Side-chain swaps in a nanobody against a mobile element protein

The target was a mobile element protein from Flavobacteriales, possibly a single domain of it: MNNYQTSDKLREMRLNAMAELHTQYMKSKENHNLTTDEYLALLVDHEWEDRQNKKIDRLYKTAYFRQRLL

The starting binder was a 124-residue nanobody: QVQLVESGGGSVQAGGSLRLSCAASGSTSSIKVMAWFRQAPGKGREGVAVIYRFPVTADAVKGRFTISQDNAKNTLYLQMNSLKPEDTAMYYCAASSSVRLFLVFLGGTADVYWGQGTQVTVSS

Predicted structure:
């Protein structure tokens, strides 16, 4: 697999936080001694955090709109 | 706001040991990731160890340095054994509410809290 093909696919799937972390990991030349599960956890947690932040944003906007309609 | 205060630095002969501490205060309940970085004179700041759900150490210090933390006291530790002159640097504690601290550890950029640093000097 080439250096950036996976990151490009992640971005196409709208997994931008995963793509960001994976791109930086591939640029690093150091052996970090992460197991496959540990690295997967980092990718998932970063994407999950990003989505939770966006969800909180939508909830604030929804509560604001509901307040104005009532 | 989070404040980080390092301690435990000093001078030691090669082969010796030191234990660094980093005390976190302020809005510490939001901290998810903590790390140690170091900066030698004339070089960039580099990652040494980071701890989240599991510890990760840089290759240069693997087997010699151990990162740990006491969540009850919001204190991060770095046990440094078998010290070498190459380990001479200013050591910084870092913390973040986000896994993005791993981006900084990997050489990227992100907003994180930094301590003021503690000097470690290893003489031959």
């Amino acid at each position: 697999m080439n250096n950036y093909q996976t990151s490009d696919k992640l971005r196409e799937m709208r997994l931008n936080a995963m793509a960001e972390l994976h791109t930086q990991y591939m640029k690093s030349k150091e052996n970090h001694n992460l197991t496959t599960d540990e690295y997967l956890a980092l990718l998932v947690d970063h994407e999950w955090e990003d989505r939770q932040n966006k969800k909180i944003d939508r909830l604030y906007k929804t509560a604001y709109f509901r307040q104005r309609l009532l | 706001q989070v404040q980080l205060v390092e301690s435990g630095g000093g001078s030691v002969q090669a082969g010796g040991s030191l234990r660094l501490s980093c005390a976190a205060s302020g809005s510490t309940s939001s901290i998810k990731v903590m790390a140690w970085f170091r900066q030698a004179p004339g070089k960039g700041r580099e990652g040494v160890a980071v701890i989240y759900r599991f510890p990760v150490t840089a290759d240069a210090v693997k087997g010699r340095f151990t990162i740990s933390q006491d969540n009850a006291k919001n204190t991060l530790y770095l046990q440094m054994n078998s010290l070498k002159p190459e380990d001479t640097a200013m050591y910084y504690c870092a913390a973040s509410s986000s896994v993005r601290l791993f981006l900084v550890f990997l050489g990227g950029t992100a907003d994180v809290y930094w301590g003021q640093g503690t000097q470690v000097t290893v003489s031959s």

The site on the target comprised helical residues (Glu20, Leu21, Gln24, Tyr25, Ser28, Glu38, Ala41, Leu42, Asp45, His46 and Glu49) and a loop from Glu30 to Leu34. The nanobody met it mainly through CDR2 and CDR3, and its residues are numbered sequentially rather than by an antibody scheme. All structures and binding effects described here were computed, and none was measured. Each candidate carried two swaps in the binder and was compared with the parent sequence, meaning the best design up to that point.

The first candidate changed Leu103 to Gln and Leu106 to Thr in CDR3. Leu103 had lain against target Glu20, Leu21 and Gln24, and Leu106 against target Gln24, Tyr25 and His32. Predicted binding weakened. No reliable pose emerged, but trading two leucines for polar residues probably cost nonpolar contact.

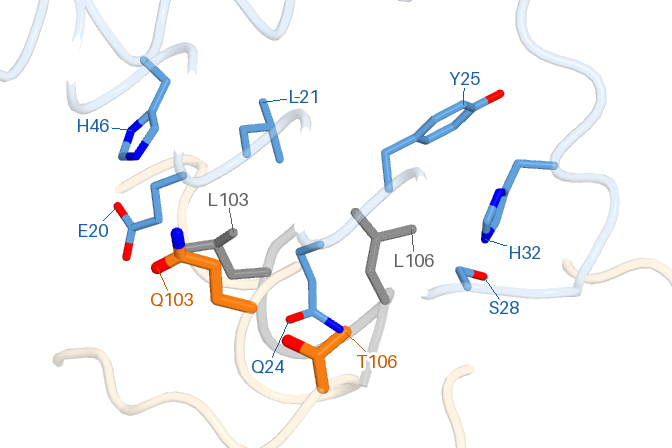
Leu103 to Gln and Leu106 to Thr are overlaid on the parent's pose near target Leu21, Gln24 and Tyr25, with old side chains gray, new ones orange and target residues blue. Only one of the repeated predictions is pictured each time, with dashes for its possible hydrogen bonds; the text goes by what most predictions agree on, which may be fewer bonds.

The next changed Phe105 to Tyr and Ala110 to Pro, both in CDR3. Phe105 had only grazed target His32, and Ala110 had no lasting contact. The variant was predicted to bind worse. Its placement was uncertain, so contacts offered no explanation, although proline may have constrained the loop unfavorably.

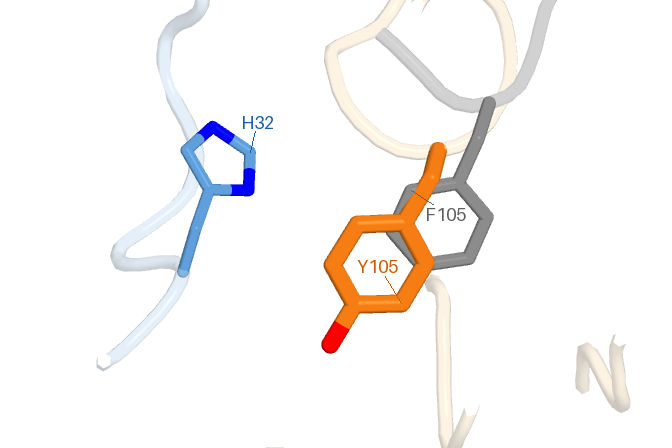
Phe105 to Tyr is shown beside target His32.

Another candidate changed Lys32 to Ser in CDR1 and Val56 to Ile in CDR2. The binder's Lys32 had formed a salt bridge with target Glu49, and Val56 had rested on target Leu34. The computed change in binding was an increase, and this became the parent sequence. Ser32 made no stable contact, while Ile56 reached target His32 as well as Leu34. Binder Phe102 gained target Leu21, and binder Arg100 lost its packing on target His46. The salt bridge was apparently dispensable, though neither swap could be credited alone.

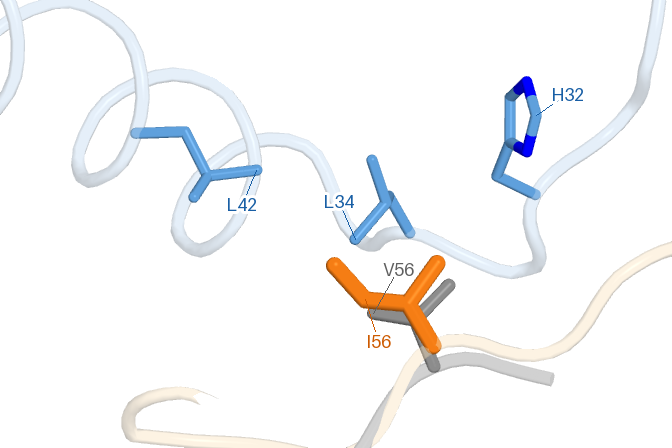
Val56 to Ile is shown with target His32, Leu34 and Leu42.

Asp59 to Tyr in CDR2 was then paired with Gly107 to Ser in CDR3. Asp59 had sat near the like-charged target Glu30 and hydrogen-bonded to the backbone of target Asn31, while Gly107 had brushed target Gln24. Predicted affinity stood far below the parent's. No dependable pose was found. Any relief of charge repulsion may have been outweighed by losing the hydrogen bond or the glycine's flexibility.

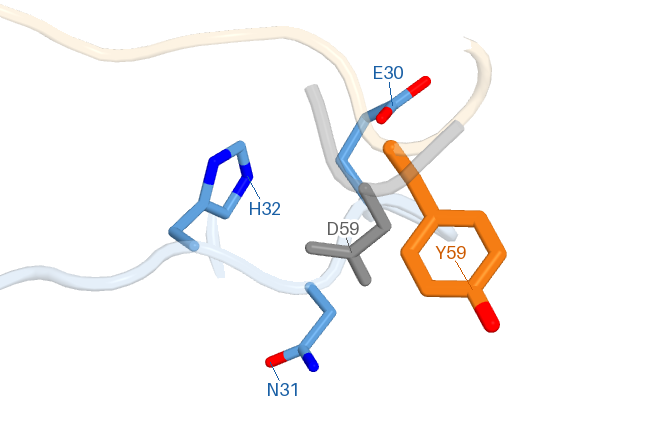
Asp59 to Tyr is shown with target Glu30, Asn31 and His32.

The following candidate changed Val99 to Thr and Leu106 to Phe in CDR3. Val99 had packed against target His46 and Glu49, its backbone bonding to the latter, and Leu106 had covered target Gln24, Tyr25 and His32. The change seemed to help greatly in the model, and both swaps entered the parent sequence. Thr99 kept valine's contacts and added hydrogen bonds to His46 and Glu49, as a similarly shaped residue with a hydroxyl can. Phe106 extended to target Leu21 and Leu42, apparently filling a hydrophobic patch more completely. Binder Phe54, Phe102 and Leu103 each gave up some packing.

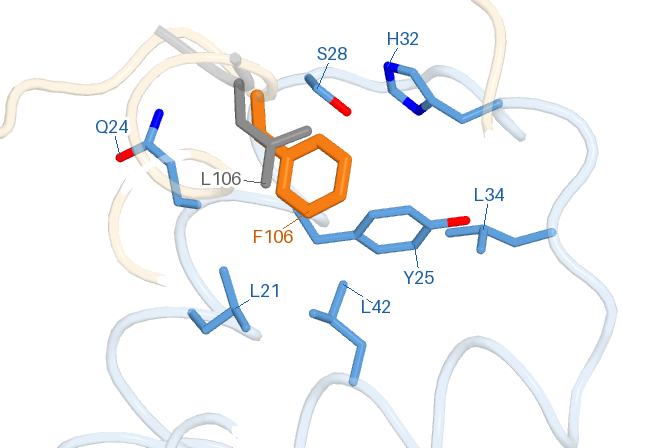
Leu106 to Phe is shown among target Leu21, Gln24, Tyr25, His32 and Leu42.

Next came Ser98 to Thr and Phe106 to Leu. Ser98, in CDR3, had hydrogen-bonded to target Glu49, and Phe106 had spanned the patch from target Leu21 to Leu42. I read the prediction as a large loss for binding. Thr98 scarcely met Glu49, and Leu106 fell short of both target leucines. Either loss could have mattered, and extra packing by binder Leu103 evidently did not compensate.

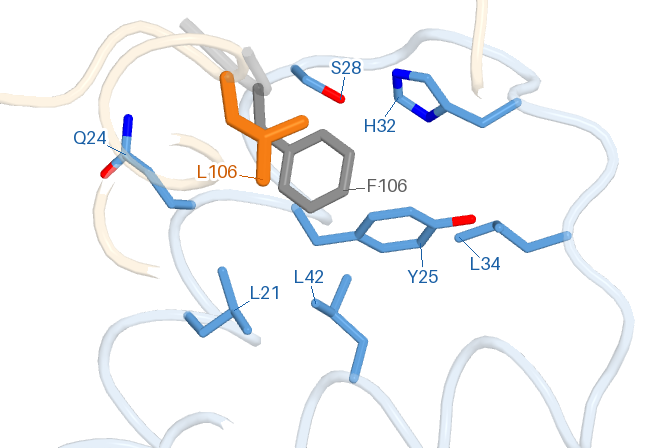
Phe106 to Leu is shown among target Leu21, Gln24, Tyr25, His32 and Leu42.

Thr99 to Gly was tried with Gly107 to Glu. Thr99 had bonded to target His46 and Glu49, and Gly107 had lain at the edge of target Gln24. Predicted binding strength shrank sharply. The pose was unresolved, but glycine could not supply threonine's hydroxyl, and glutamate brought negative charge toward an already acidic site.

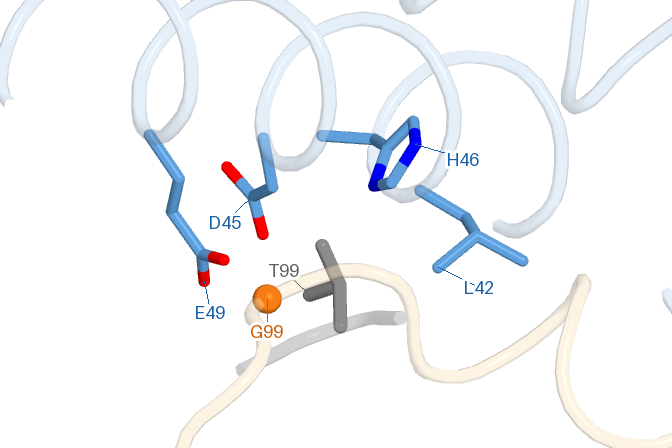
Thr99 to Gly is overlaid on the parent's pose near target His46 and Glu49.

A further candidate changed Phe54 to Ile in CDR2 and Phe106 to Tyr. Phe54 had leaned on target Leu34 and Glu38, and Phe106 had occupied the hydrophobic patch. This variant was expected to bind less well. Ile54 kept only Leu34, while Tyr106 lay against target Gln24, Tyr25 and Ser28, away from Leu21, His32 and Leu42. Contacts with the target loop also rearranged. The added hydroxyl may have been ill suited to the space between the leucines.

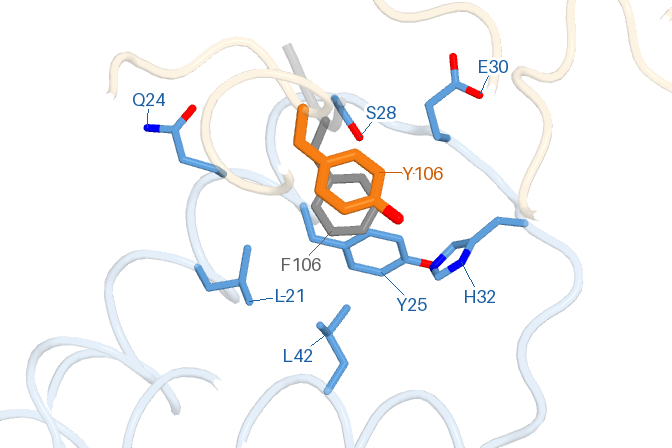
Phe106 to Tyr is shown with target Leu21, Gln24, Tyr25, Ser28 and Leu42.

Phe105 to Tyr was then combined with Gly107 to Ser. In this parent, Phe105 had packed against target His32, and Gly107 had hardly touched target Gln24. The computed change in binding was a large decrease. Tyr105 still met His32 and Ser107 gained a hydrogen bond to Gln24, so the contacts did not explain it. The loop may have needed a backbone shape that glycine adopts more easily.

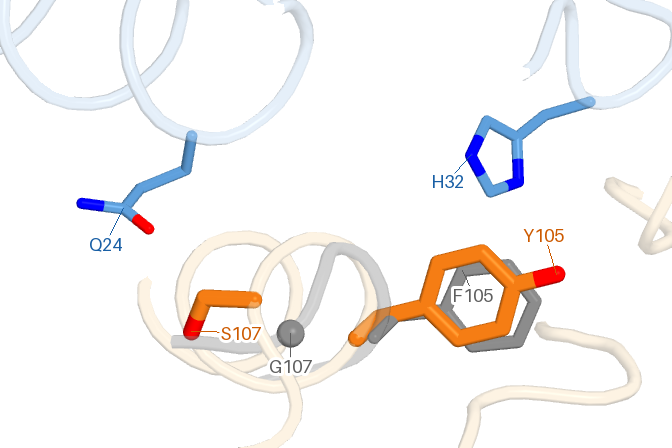
Gly107 to Ser and Phe105 to Tyr are shown with target Gln24 and His32.

Another pair was Pro55 to His in CDR2 and Gly108 to Tyr in CDR3. Pro55 had made no lasting contact, and Gly108 had skimmed target Gln24. Modelled affinity fell well below the parent's. His55 remained unengaged, while Tyr108 bonded to target Glu20 and packed against it and Gln24. Amid other shifts, binder Tyr52 lost target Leu42, and binder Asp59 and Phe105 lost contacts with target His32. The new ring may have gained its contacts by disturbing the wider fit.

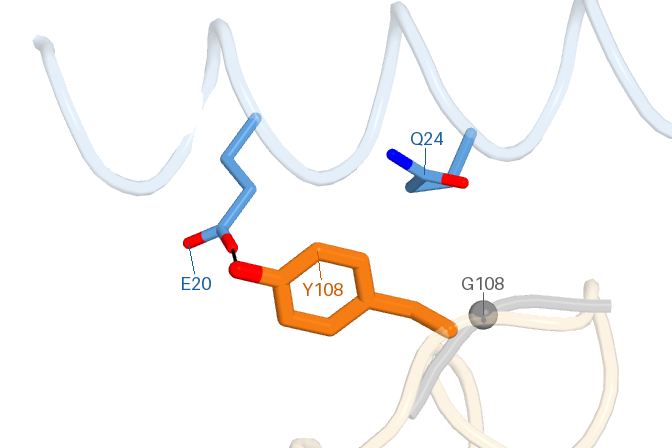
Gly108 to Tyr is shown with target Glu20 and Gln24.

Leu103 to Asn came with Gly108 to Ala. Leu103 had rested on target Glu20 and Leu21, and Gly108 had been just within reach of target Gln24. The change appeared to hurt predicted binding badly. Both new residues packed against Gln24, and Asn103 hydrogen-bonded to it, but position 103 no longer covered Glu20 or Leu21. A polar contact was probably a poor substitute for that packing, and even alanine may have strained the loop.

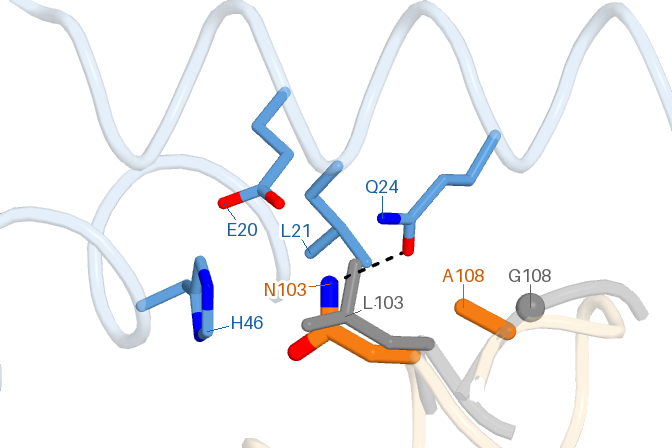
Leu103 to Asn and Gly108 to Ala are shown with target Glu20, Leu21 and Gln24.

The next candidate changed Ile56 to Glu and Thr99 to Glu. Ile56 had contacted target His32 and Leu34, and Thr99 target His46 and Glu49. I took the computed result as a heavy loss for binding. There was no trustworthy pose, but one carboxylate would have faced a leucine and the other a glutamate, both unfavorable neighbors.

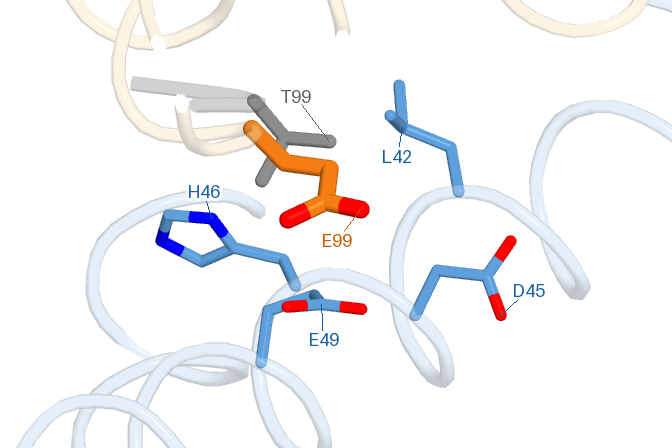
Thr99 to Glu is shown with target Asp45, His46 and Glu49.

Tyr52 to Phe in CDR2 was paired with Leu103 to Trp. Tyr52 had packed against target Leu42 and Asp45 and hydrogen-bonded to Asp45, while Leu103 had covered target Glu20 and Leu21. Predicted binding weakened greatly. The model could not settle on a placement. Phenylalanine lacked the hydroxyl suited to Asp45, and tryptophan may have been too bulky for leucine's space.

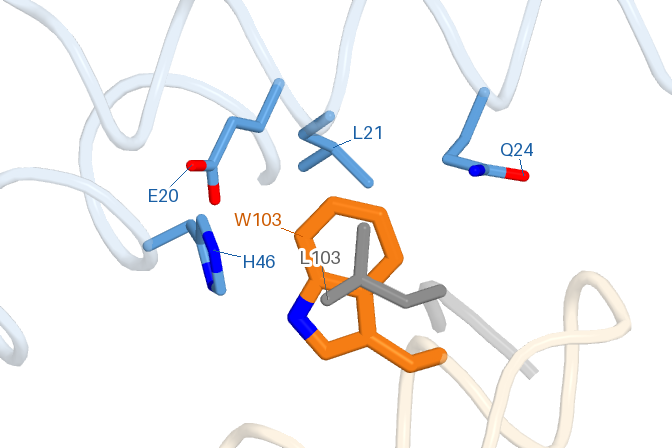
Leu103 to Trp is shown with target Glu20, Leu21, Gln24 and His46.

Ile56 to Val was then tried with Phe105 to Tyr. Ile56 had lain against target His32 and Leu34, and Phe105 against the same histidine. The variant was predicted to bind better and became the parent sequence. Val56 kept both contacts, and Tyr105 added a hydrogen bond to His32. The backbones of binder Thr57 and target His32 bonded, as did the backbone of binder Gly108 with target Gln24. Tyr105 had earlier appeared in weaker candidates, so its value probably depended on the accompanying residues.

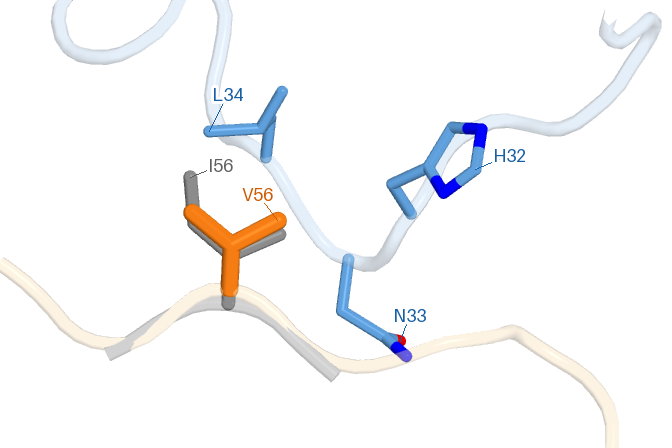
Ile56 to Val is shown with target His32, Asn33 and Leu34.

Another candidate changed Gly107 to Leu and Gly108 to Arg. Gly107 had brushed target Gln24, and Gly108 had bonded to it through the backbone. The computed change in binding was a steep decrease. No convincing pose resulted, and two large side chains may have prevented the turn that the glycines allowed.

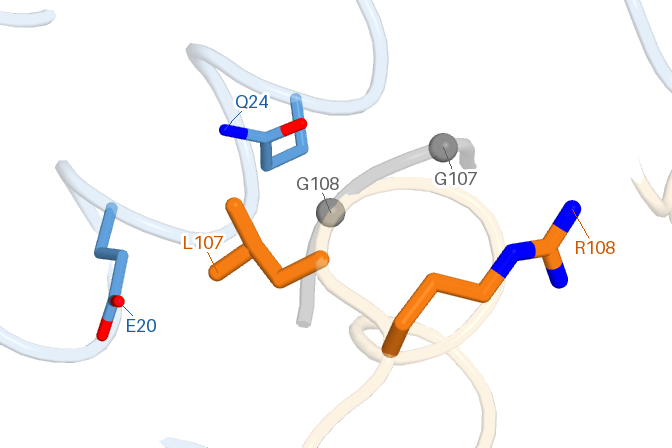
Gly107 to Leu and Gly108 to Arg are overlaid on the parent's pose near target Glu20 and Gln24.

Arg53 to Leu in CDR2 came with Phe106 to Ser. Arg53 had formed a salt bridge with target Asp45, and Phe106 had contacted target Leu21, Gln24, Tyr25, His32 and Leu42. Expected affinity stood far beneath the parent's. The pose was uncertain, but leucine could not pair with a charge, and serine was presumably too small and polar for the patch.

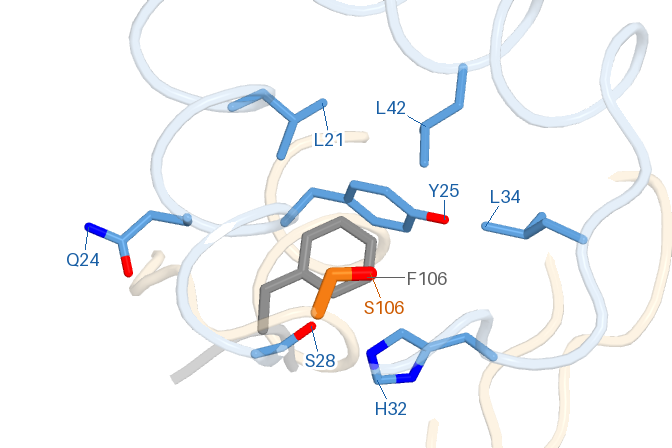
Phe106 to Ser is overlaid on the parent's pose among target Leu21, Tyr25, His32 and Leu42.

Arg100 to Leu in CDR3 was combined with Gly108 to Tyr. Arg100 had only grazed target His46, and the Gly108 backbone had bonded to target Gln24. The change seemed to hurt considerably in the model. Leu100 remained marginal, and Tyr108 packed against Gln24 without the backbone bond. Binder Thr57, Asp59 and Lys62 lost hydrogen bonds to the target loop. Bulk at 108 may again have shifted the fit, although removing a positive charge near an acidic surface could also have contributed.

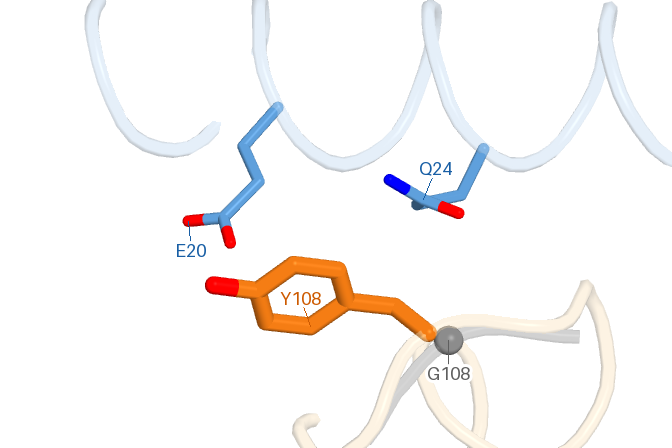
Gly108 to Tyr is shown beside target Glu20 and Gln24.

Arg53 to Asn was paired with Gly107 to Leu. Arg53 had bridged to target Asp45, and Gly107 had made slight contact with target Gln24. I read the prediction as a major loss for binding. No reliable pose was obtained. Short, neutral asparagine could not reproduce the salt bridge, and leucine may have crowded the glycine turn.

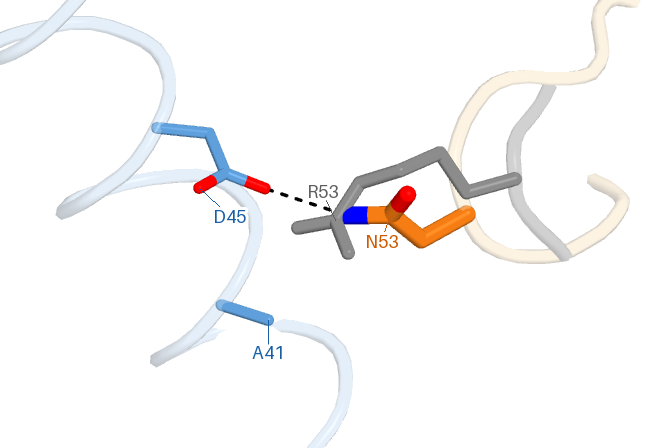
Arg53 to Asn is shown with target Ala41 and Asp45.

The best design overall was the parent sequence produced by Ile56 to Val and Phe105 to Tyr: QVQLVESGGGSVQAGGSLRLSCAASGSTSSISVMAWFRQAPGKGREGVAVIYRFPVTADAVKGRFTISQDNAKNTLYLQMNSLKPEDTAMYYCAASSSTRLFLVYFGGTADVYWGQGTQVTVSS

It differed from the start by Lys32 to Ser, Val99 to Thr, Phe105 to Tyr and Leu106 to Phe, with position 56 back at valine. It was predicted to bind far better than the starting nanobody, and its interface was modelled with confidence.

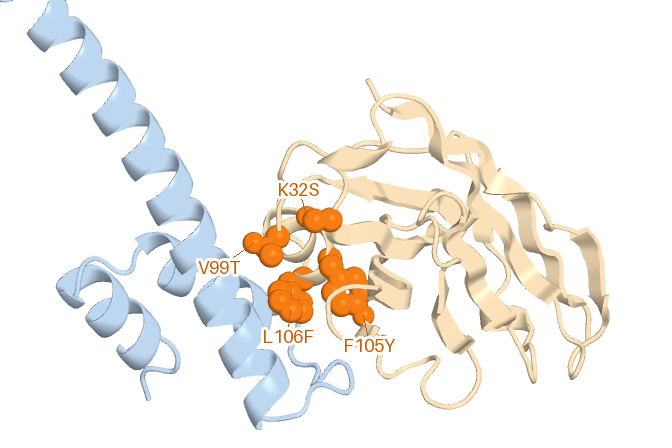
The final complex is shown with the target pale blue, the binder pale orange and side chains that differ from the start as orange spheres.

Because the swaps came in pairs, the preferences at single positions remained inferences. The predictions favored a hydrophobic center in CDR3, with Phe106 spanning target Leu21, Tyr25, His32 and Leu42, flanked by Phe102 on target Leu42 and Leu103 on target Glu20, Leu21 and Gln24. At the acidic part of the site, they favored small hydroxyl residues, Ser98 and Thr99, facing target Glu49, with Thr99 also bonding to His46. Target Asp45 was best served by the hydroxyl of binder Tyr52 and the positive charge of Arg53. Along the target loop, the favored design placed nonpolar Phe54 and Val56 on Leu34 and Tyr105 on His32, with hydrogen bonds from binder Thr57, Asp59 and Lys62.

The predictions argued against replacing Gly107 or Gly108, even where a side chain offered a new contact. They also disfavored smaller or more polar residues at 106, polar or very bulky ones at 103, glutamate at 56 or 99, and removing the charge at 53.